Q: What are the two proteins, and how does the starting design sit?

The target, a glutaredoxin domain-containing protein from Armatimonadota: MKILVYSTDWCSDCVRSKRLLKREGLVFQEIDIEEVPHSEDEMKVLNGGSRKIPTILIESESGRDILIEPSDPDLKSALNRHRTNG

The starting nanobody: QVQLVESGGGLVQAGGSLRLSCVVSGSPFSGYARGWYRQAPGKQRELVAAIPFIDFTIYVDSVKGRFTISKDNAKKTVYLQMNSLKPEDTADYFCNLRGMNKPRGGVWGQGTQVTVSS

Folding the sequences together gives this model.
Amino acid sequence: MKILVYSTDWCSDCVRSKRLLKREGLVFQEIDIEEVPHSEDEMKVLNGGSRKIPTILIESESGRDILIEPSDPDLKSALNRHRTNG
Amino acid sequence: QVQLVESGGGLVQAGGSLRLSCVVSGSPFSGYARGWYRQAPGKQRELVAAIPFIDFTIYVDSVKGRFTISKDNAKKTVYLQMNSLKPEDTADYFCNLRGMNKPRGGVWGQGTQVTVSS
Repeated sequence: MKILVYSTDWCSDCVRSKRLLKREGLVFQEIDIEEVPHSEDEMKVLNGGSRKIPTILIESESGRDILIEPSDPDLKSALNRHRTNG
Repeated sequence: QVQLVESGGGLVQAGGSLRLSCVVSGSPFSGYARGWYRQAPGKQRELVAAIPFIDFTIYVDSVKGRFTISKDNAKKTVYLQMNSLKPEDTADYFCNLRGMNKPRGGVWGQGTQVTVSS
């Protein structure tokens, strides 16, 4: 399972979602849309043209989920769909 | 000094294929995110595909399933495989490299023209 998070340092929703990922023991990659050139273009392609953070991309053998400002329950539900647990 | 040279553009009939290449010289390749953008006449430059990190790929909806971005670190080259081409894909195609952690340092090539005839 691969996880990419578009975020900013000041975003409290971003902090909350990253904290959940860490509690679940998951490795993720983070892109700060204010610090990284052109990354907002990438985020807008993923989320339909809006500047909504966090935007979280989850990929696995099961496919790809794109989550836009998810609640913790929605994020956890998506993570469970991508886990392989017999 | 970092330079990007795009190649592989040309005239192709609708339904055909082209493979664009972008060769990077003058700096390390692996510390950069890679992307292809395009600009049709009278339109703004738009993102087509990107590799923001090693294993991720991102595509605009209009090219999903038809275009594939890839890279070869040994050759310092970014590719765009374009299949099932449509007249709407006609544009100048530009390779872009950007730093992963720096607000500046994005580099553009000079572009390669793709023309898709119906």

A: All structures and outcomes here are a structural model's predictions, plausible but untested by experiment. Numbering runs sequentially along each chain, without an antibody scheme.

In the nanobody's CDR2 loop, Pro52, Phe53 and Phe56 gather around Leu4 on the target's sheet. The binder's Leu47 and Ile58 lie against the target helix carrying Glu42 and Val45. From CDR3, Arg98 runs along the target loop from Val36 to Ser39 and forms a salt bridge with target Glu42. Each mutant is made from the running best and compared with it.

Q: What does arginine in place of the binder's Lys102 do?

A: It is expected to hurt. Lys102 only grazes target Glu35, Val36 and Pro37, yet the mutant cannot be placed reliably. The charge is preserved, and these light contacts don't explain the loss.

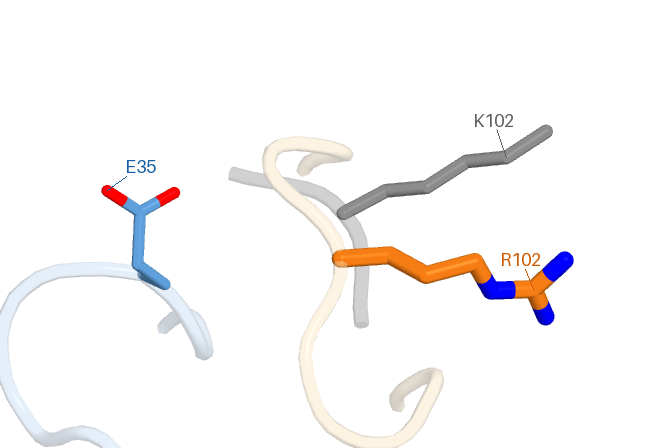
Arginine in place of Lys102 near target Glu35, with the old side chain gray, the new one orange and target residues blue. The close-ups each come from a single predicted structure, whose polar contacts are dashed; the discussion ignores those that don't recur across predictions.

Q: And threonine in place of Phe53, asparagine in place of Ile58 and tyrosine in place of Arg98?

A: This mutant is expected to be a weaker binder, and its position is uncertain. Two hydrophobic side chains, facing the target's sheet and helix, become polar, and the charge that pairs with target Glu42 disappears. Any of these could matter.

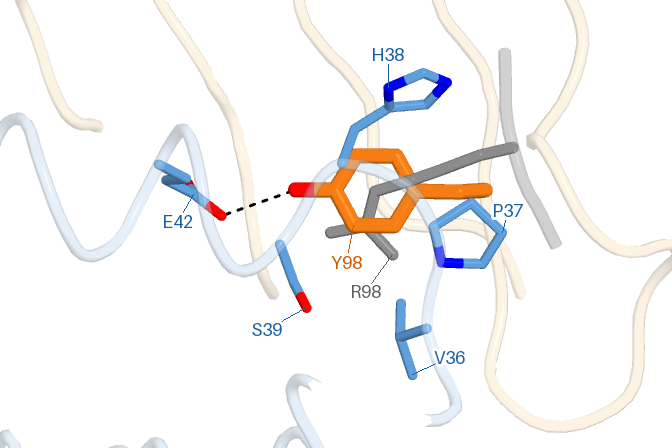
Tyrosine in place of Arg98, with target Val36 to Ser39 and Glu42.

Q: Leucine in place of Phe56, tyrosine in place of Ile58 and lysine in place of Arg104?

A: The mutant is inferior by the score, with no dependable docking. Phe56 covers target Lys2, Ile3, Leu4 and Leu57, where leucine may cover less, and tyrosine may crowd the helix. Arg104 hardly reaches the target.

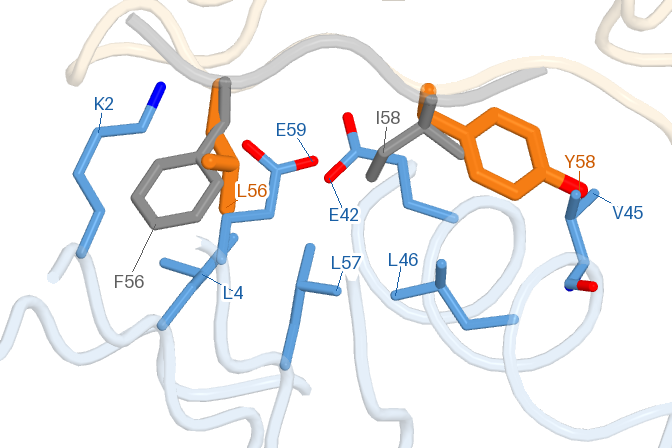
Leucine in place of Phe56 and tyrosine in place of Ile58, overlaid on the earlier pose near target Leu4, Val45 and Leu57.

Q: What about valine in place of Ile58, alone?

A: That is expected to hurt. Ile58 nestles against target Glu42, Val45 and Leu46. Valine is just one carbon shorter, but the model loses confidence in the complex, which suggests that this helix patch needs isoleucine's reach.

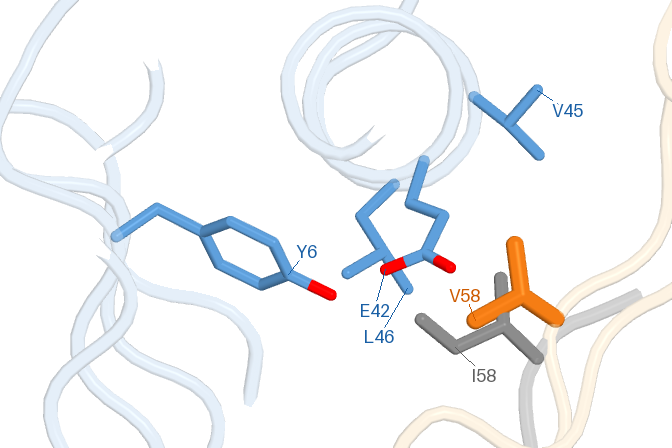
Valine in place of Ile58, with target Glu42, Val45 and Leu46.

Q: Lysine in place of Ala50, leucine in place of Ile58 and histidine in place of Asn96?

A: A weaker binder is expected, with no clear placement. Ala50 sits against target Glu42, where lysine offers a complementary charge but may lack room. Leucine branches differently from isoleucine, and Asn96 only skims target His38. The effects can't be separated.

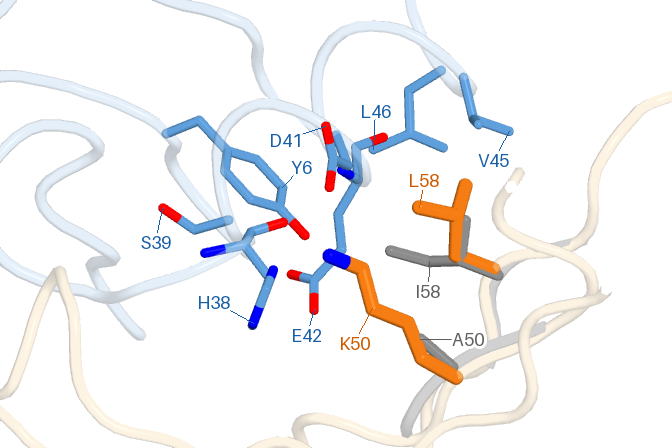
Leucine in place of Ile58 and lysine in place of Ala50, overlaid on the earlier pose near target Glu42, Val45 and Leu46.

Q: Tyrosine in place of both Phe53 and Phe56, with phenylalanine in place of Tyr59?

A: By the score, this is inferior, and its orientation is unresolved. Both original phenylalanines touch target Leu4, so added hydroxyls might be buried without partners. Tyr59 has only a glancing contact with target Val45.

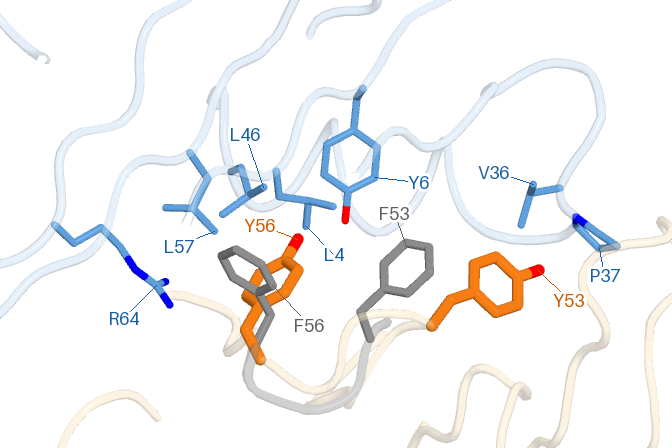
Tyrosine in place of Phe56 and Phe53, overlaid on the earlier pose near target Leu4, Tyr6 and Leu57.

Q: Arginine in place of Ile58, tyrosine in place of Arg98 and lysine in place of Pro103?

A: Together they are expected to hurt, and no trustworthy complex emerges. Arginine would bring a charge to target Val45 and Leu46, while tyrosine cannot keep the salt bridge to target Glu42. Pro103 is peripheral, though it may stiffen CDR3.

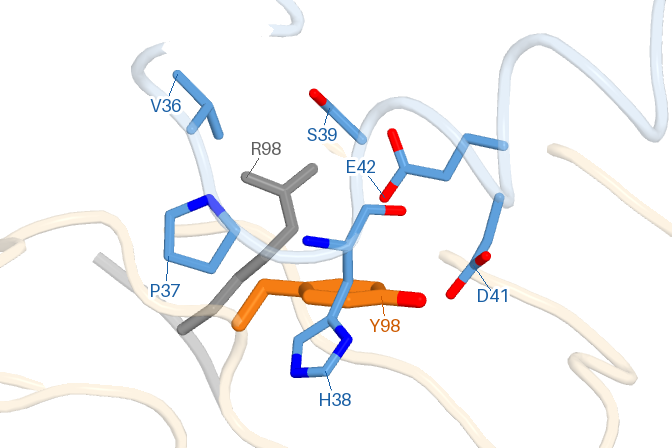
Tyrosine in place of Arg98, overlaid on the earlier pose near target Pro37, His38 and Glu42.

Q: Methionine in place of Ile58, with tyrosine in place of both Arg98 and Met100?

A: This is expected to be a weaker binder, again without a reliable position. Flexible methionine may fit the target helix less snugly, and Met100 only brushes target Val36. Every mutant so far with Tyr98 also changes Ile58, so that tyrosine's own effect is unknown.

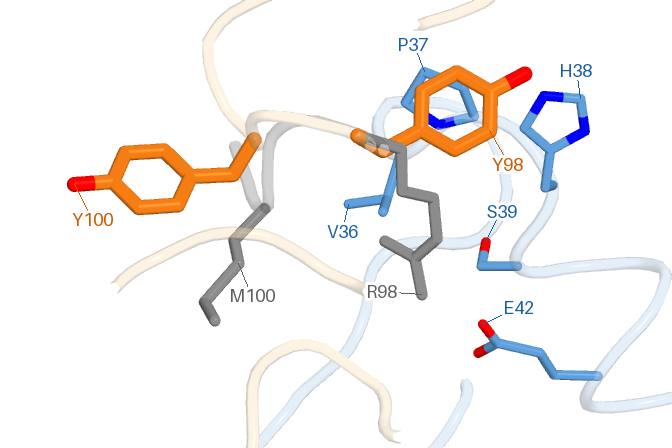
Tyrosine in place of Arg98 and Met100, overlaid on the earlier pose near target Val36 to Ser39.

Q: Methionine in place of Ala50, with tyrosine in place of both Phe53 and Lys102?

A: The result is inferior by the score, and the docking is doubtful. All three side chains grow, so crowding is possible, particularly beside target Glu42 or where Phe53 meets target Leu4, Gln29 and Ile31.

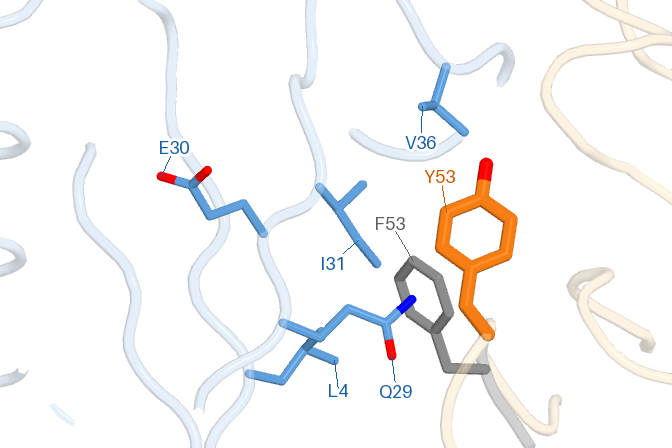
Tyrosine in place of Phe53, with target Leu4, Gln29 and Ile31.

Q: Isoleucine in place of Arg98, leucine in place of Lys102 and arginine in place of Pro103?

A: These come out about level by the score, so the starting design remains the running best. Ile98 keeps contact with target Pro37 and His38 but gives up the salt bridge to Glu42. Arg103 forms one with target Glu35, perhaps compensating, while Leu102 has no lasting contact.

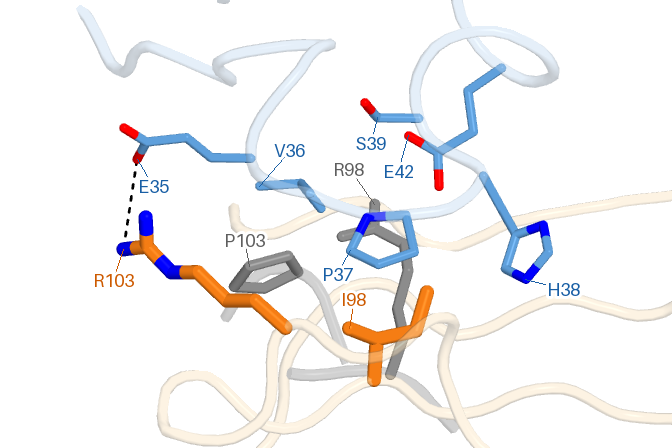
Isoleucine in place of Arg98 and arginine in place of Pro103, with target Glu35, Pro37, His38 and Glu42.

Q: Alanine in place of Ile58?

A: It is expected to hurt, leaving the binder without a settled position. A methyl group probably cannot fill the space against target Val45 and Leu46, consistent with the valine result.

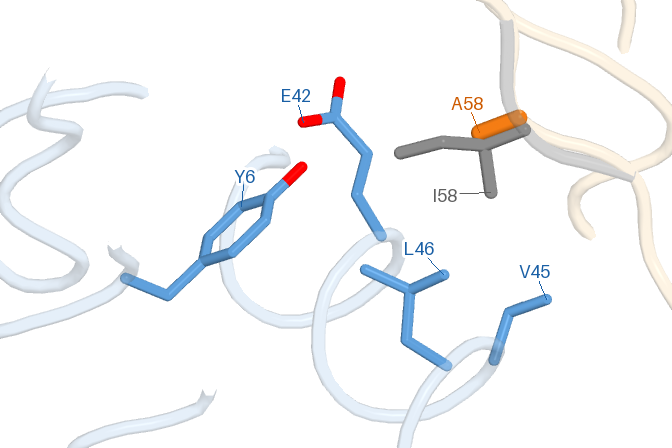
Alanine in place of Ile58, overlaid on the earlier pose near target Glu42, Val45 and Leu46.

Q: Leucine in place of Ile54?

A: This is expected to be a much stronger binder, and it becomes the running best. Ile54 has no consistent contact, whereas Leu54 rests against target Lys2, whose long carbon chain can suit a hydrophobic neighbor. The binder's Asp55 trades its backbone hydrogen bond and packing with Lys2 for a salt bridge, and its Asn101 reaches target Gln29. Moving the branch point may let CDR2 seat better.

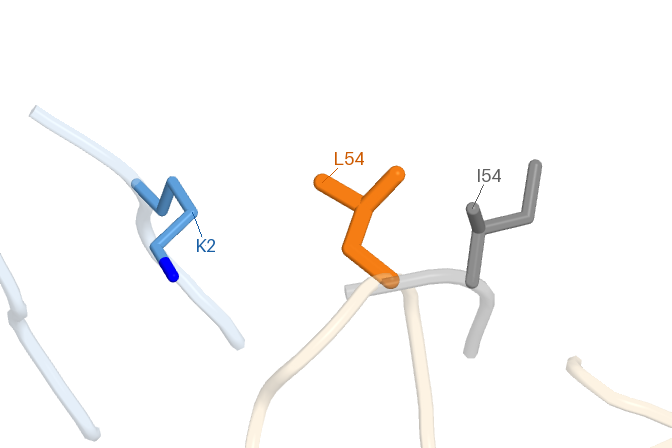
Leucine in place of Ile54, with target Lys2.

Q: Leucine in place of Ala50, arginine in place of Asp55 and lysine in place of Tyr59?

A: That is expected to hurt badly, and the pose becomes uncertain. Arginine would replace the salt bridge to target Lys2 with like charges, and leucine may crowd target Glu42. Tyr59 contributes little contact. No single mutation can be blamed.

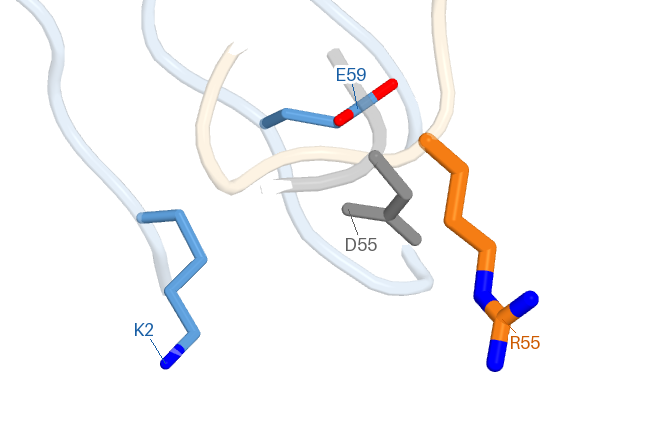
Arginine in place of Asp55, with target Lys2 and Glu59.

Q: Proline in place of Phe53, valine in place of Arg98 and aspartate in place of Gly106?

A: The mutant is superior by the score, and all three are carried forward. Pro53 keeps target Leu4 and Gln29 and regains Ile31, so an aromatic ring isn't required. Val98 touches target Pro37, without the salt bridge to Glu42. Asp106 lies against target Pro37 and His38, hydrogen bonding to the histidine.

The binder's Leu54 also gains a backbone hydrogen bond to target Lys2, although Asp55 loses its salt bridge. The credit belongs to the set.

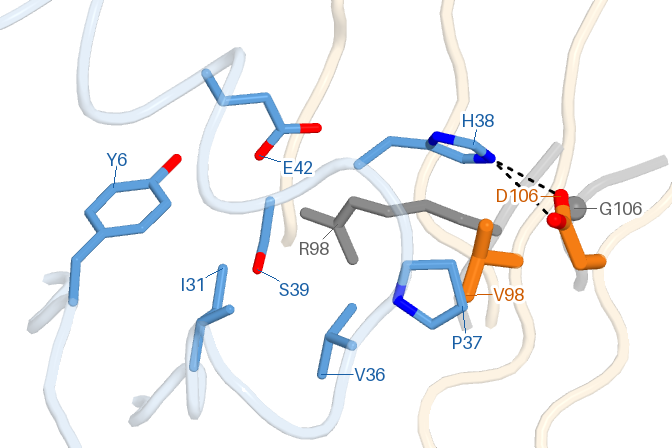
Valine in place of Arg98 and aspartate in place of Gly106, with target Pro37, His38 and Glu42.

Q: Isoleucine in place of the new Val98?

A: It is expected to make little difference, and valine stays. Both touch target Pro37, and the extra carbon finds no new partner.

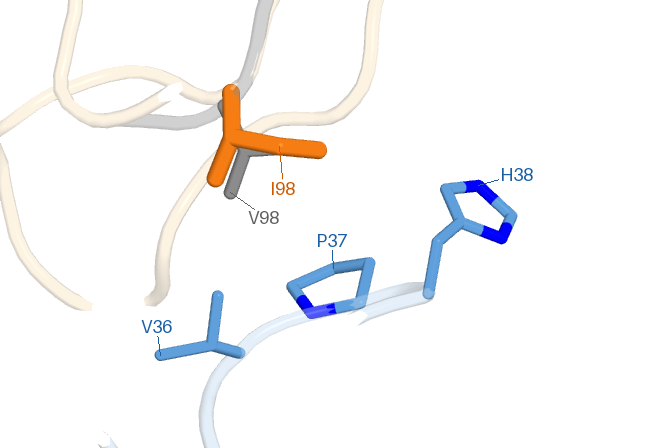
Isoleucine in place of Val98, with target Val36, Pro37 and His38.

Q: Serine in place of Pro52, tyrosine in place of Leu54 and asparagine in place of Arg104?

A: A far weaker binder is expected, with no credible placement. Serine offers target Leu4 less hydrophobic surface, tyrosine may not fit between target Lys2 and Gln29, and asparagine may fall short of target Val36, which Arg104 now touches.

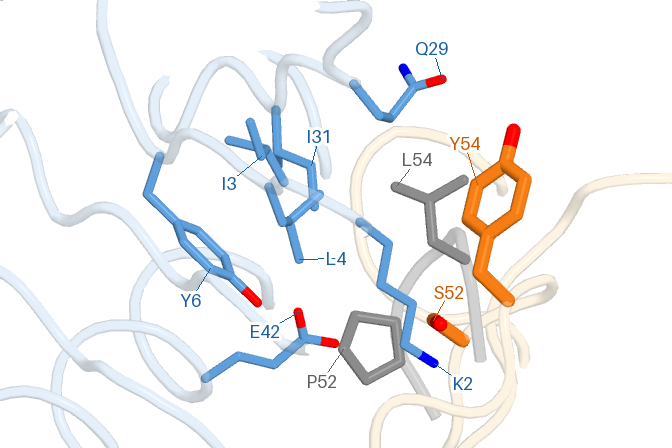
Tyrosine in place of Leu54 and serine in place of Pro52, overlaid on the earlier pose near target Lys2, Leu4 and Gln29.

Q: Glutamate in place of Asp55, isoleucine in place of Phe56 and arginine in place of Tyr59?

A: This mutant is far inferior by the score. Ile56 retains target Lys2, Leu4 and Leu57 but loses Ile3 and Glu59. The binder's positions 55 and 59 stay marginal, and its Val60 gains contact with target Val45. Losing the broad ring is a plausible cause, though it isn't isolated.

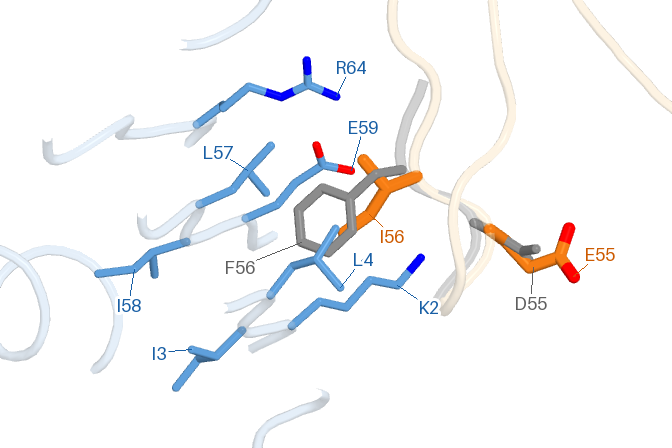
Isoleucine in place of Phe56 and glutamate in place of Asp55, with target Lys2, Ile3, Leu4, Leu57 and Glu59.

Q: Threonine in place of Ala33, leucine in place of Pro52 and arginine in place of Gly105?

A: They are expected to help, and this mutant becomes the running best. Leu52 keeps target Leu4 and extends to Glu42, bridging sheet and helix. Thr33 and Arg105 only brush the target, while the binder's Ala50 and Arg104 lose contact with target Glu42 and Val36, respectively. Leucine's reach may explain the gain, but the three come together.

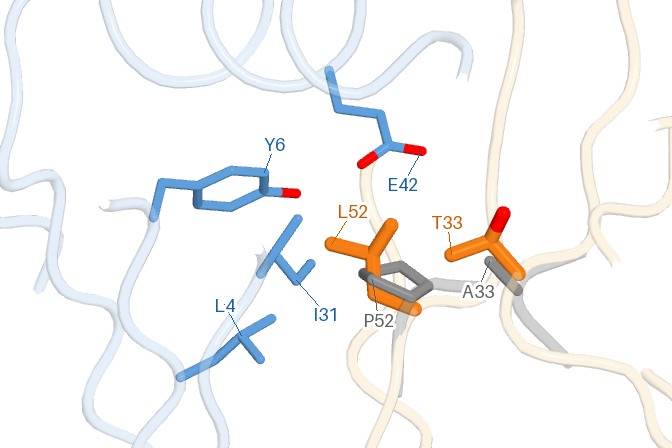
Leucine in place of Pro52 and threonine in place of Ala33, with target Leu4, Tyr6, Ile31 and Glu42.

Q: Lysine in place of Tyr32?

A: That is expected to hurt. In CDR1, Tyr32 hydrogen bonds to the backbone of target Glu30 and leans on Ile31 and Val36. Lysine maintains none of this, and the binder's Arg104 returning to Val36 apparently doesn't compensate.

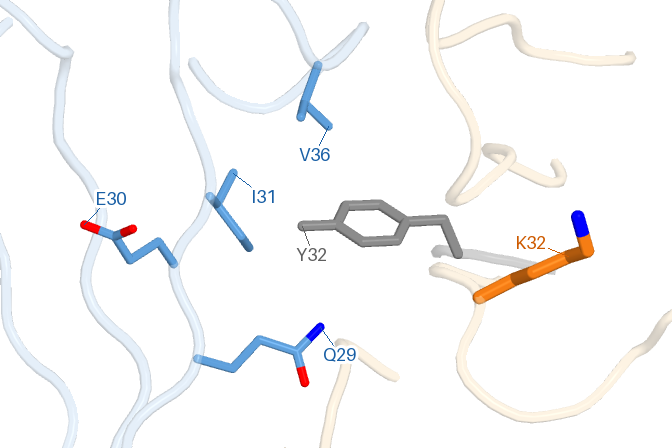
Lysine in place of Tyr32, with target Glu30, Ile31 and Val36.

Q: Which design is best overall?

A: The one carrying Thr33, Leu52, Pro53, Leu54, Val98, Arg105 and Asp106. It is expected to be a far stronger binder than the start, and its interface is modelled with confidence.

Its sequence: QVQLVESGGGLVQAGGSLRLSCVVSGSPFSGYTRGWYRQAPGKQRELVAAILPLDFTIYVDSVKGRFTISKDNAKKTVYLQMNSLKPEDTADYFCNLVGMNKPRRDVWGQGTQVTVSS

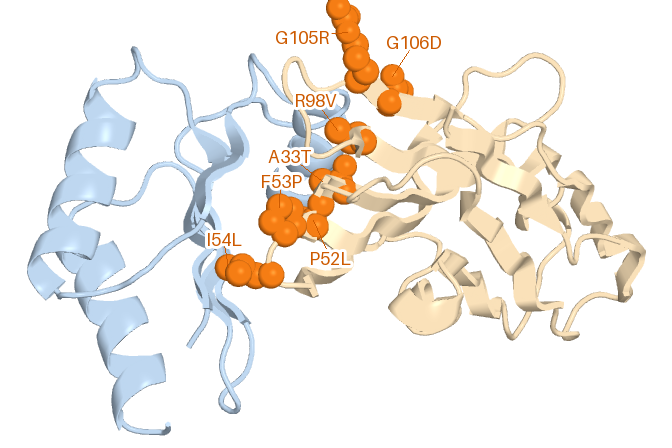
The whole final complex, with the target pale blue, the binder pale orange and side chains that differ from the start as orange spheres.

Q: What does this target want from a binder?

A: The predictions favor hydrophobic coverage of its sheet and adjoining helix. On the binder, that means leucine at 52, proline at 53 and a broad phenylalanine at 56 around target Leu4, leucine at 54 against target Lys2, and Leu47 and Ile58 against the helix. Only the gain at 54 is shown by a lone mutation.

Around that core, they favor tyrosine at 32 for target Glu30 and Ile31, valine or isoleucine at 98 for target Pro37, and aspartate at 106 for target His38. The binder's Lys102 and Arg104 finish in salt bridges with target Glu35, while one to target Glu42 appears dispensable.

They argue against shortening Ile58, or putting lysine at 32 or, in the starting design, arginine at 102. Bulk at 50, replacements for Phe56 and other residues at 58 also look unfavorable, though that evidence comes only from combined mutations.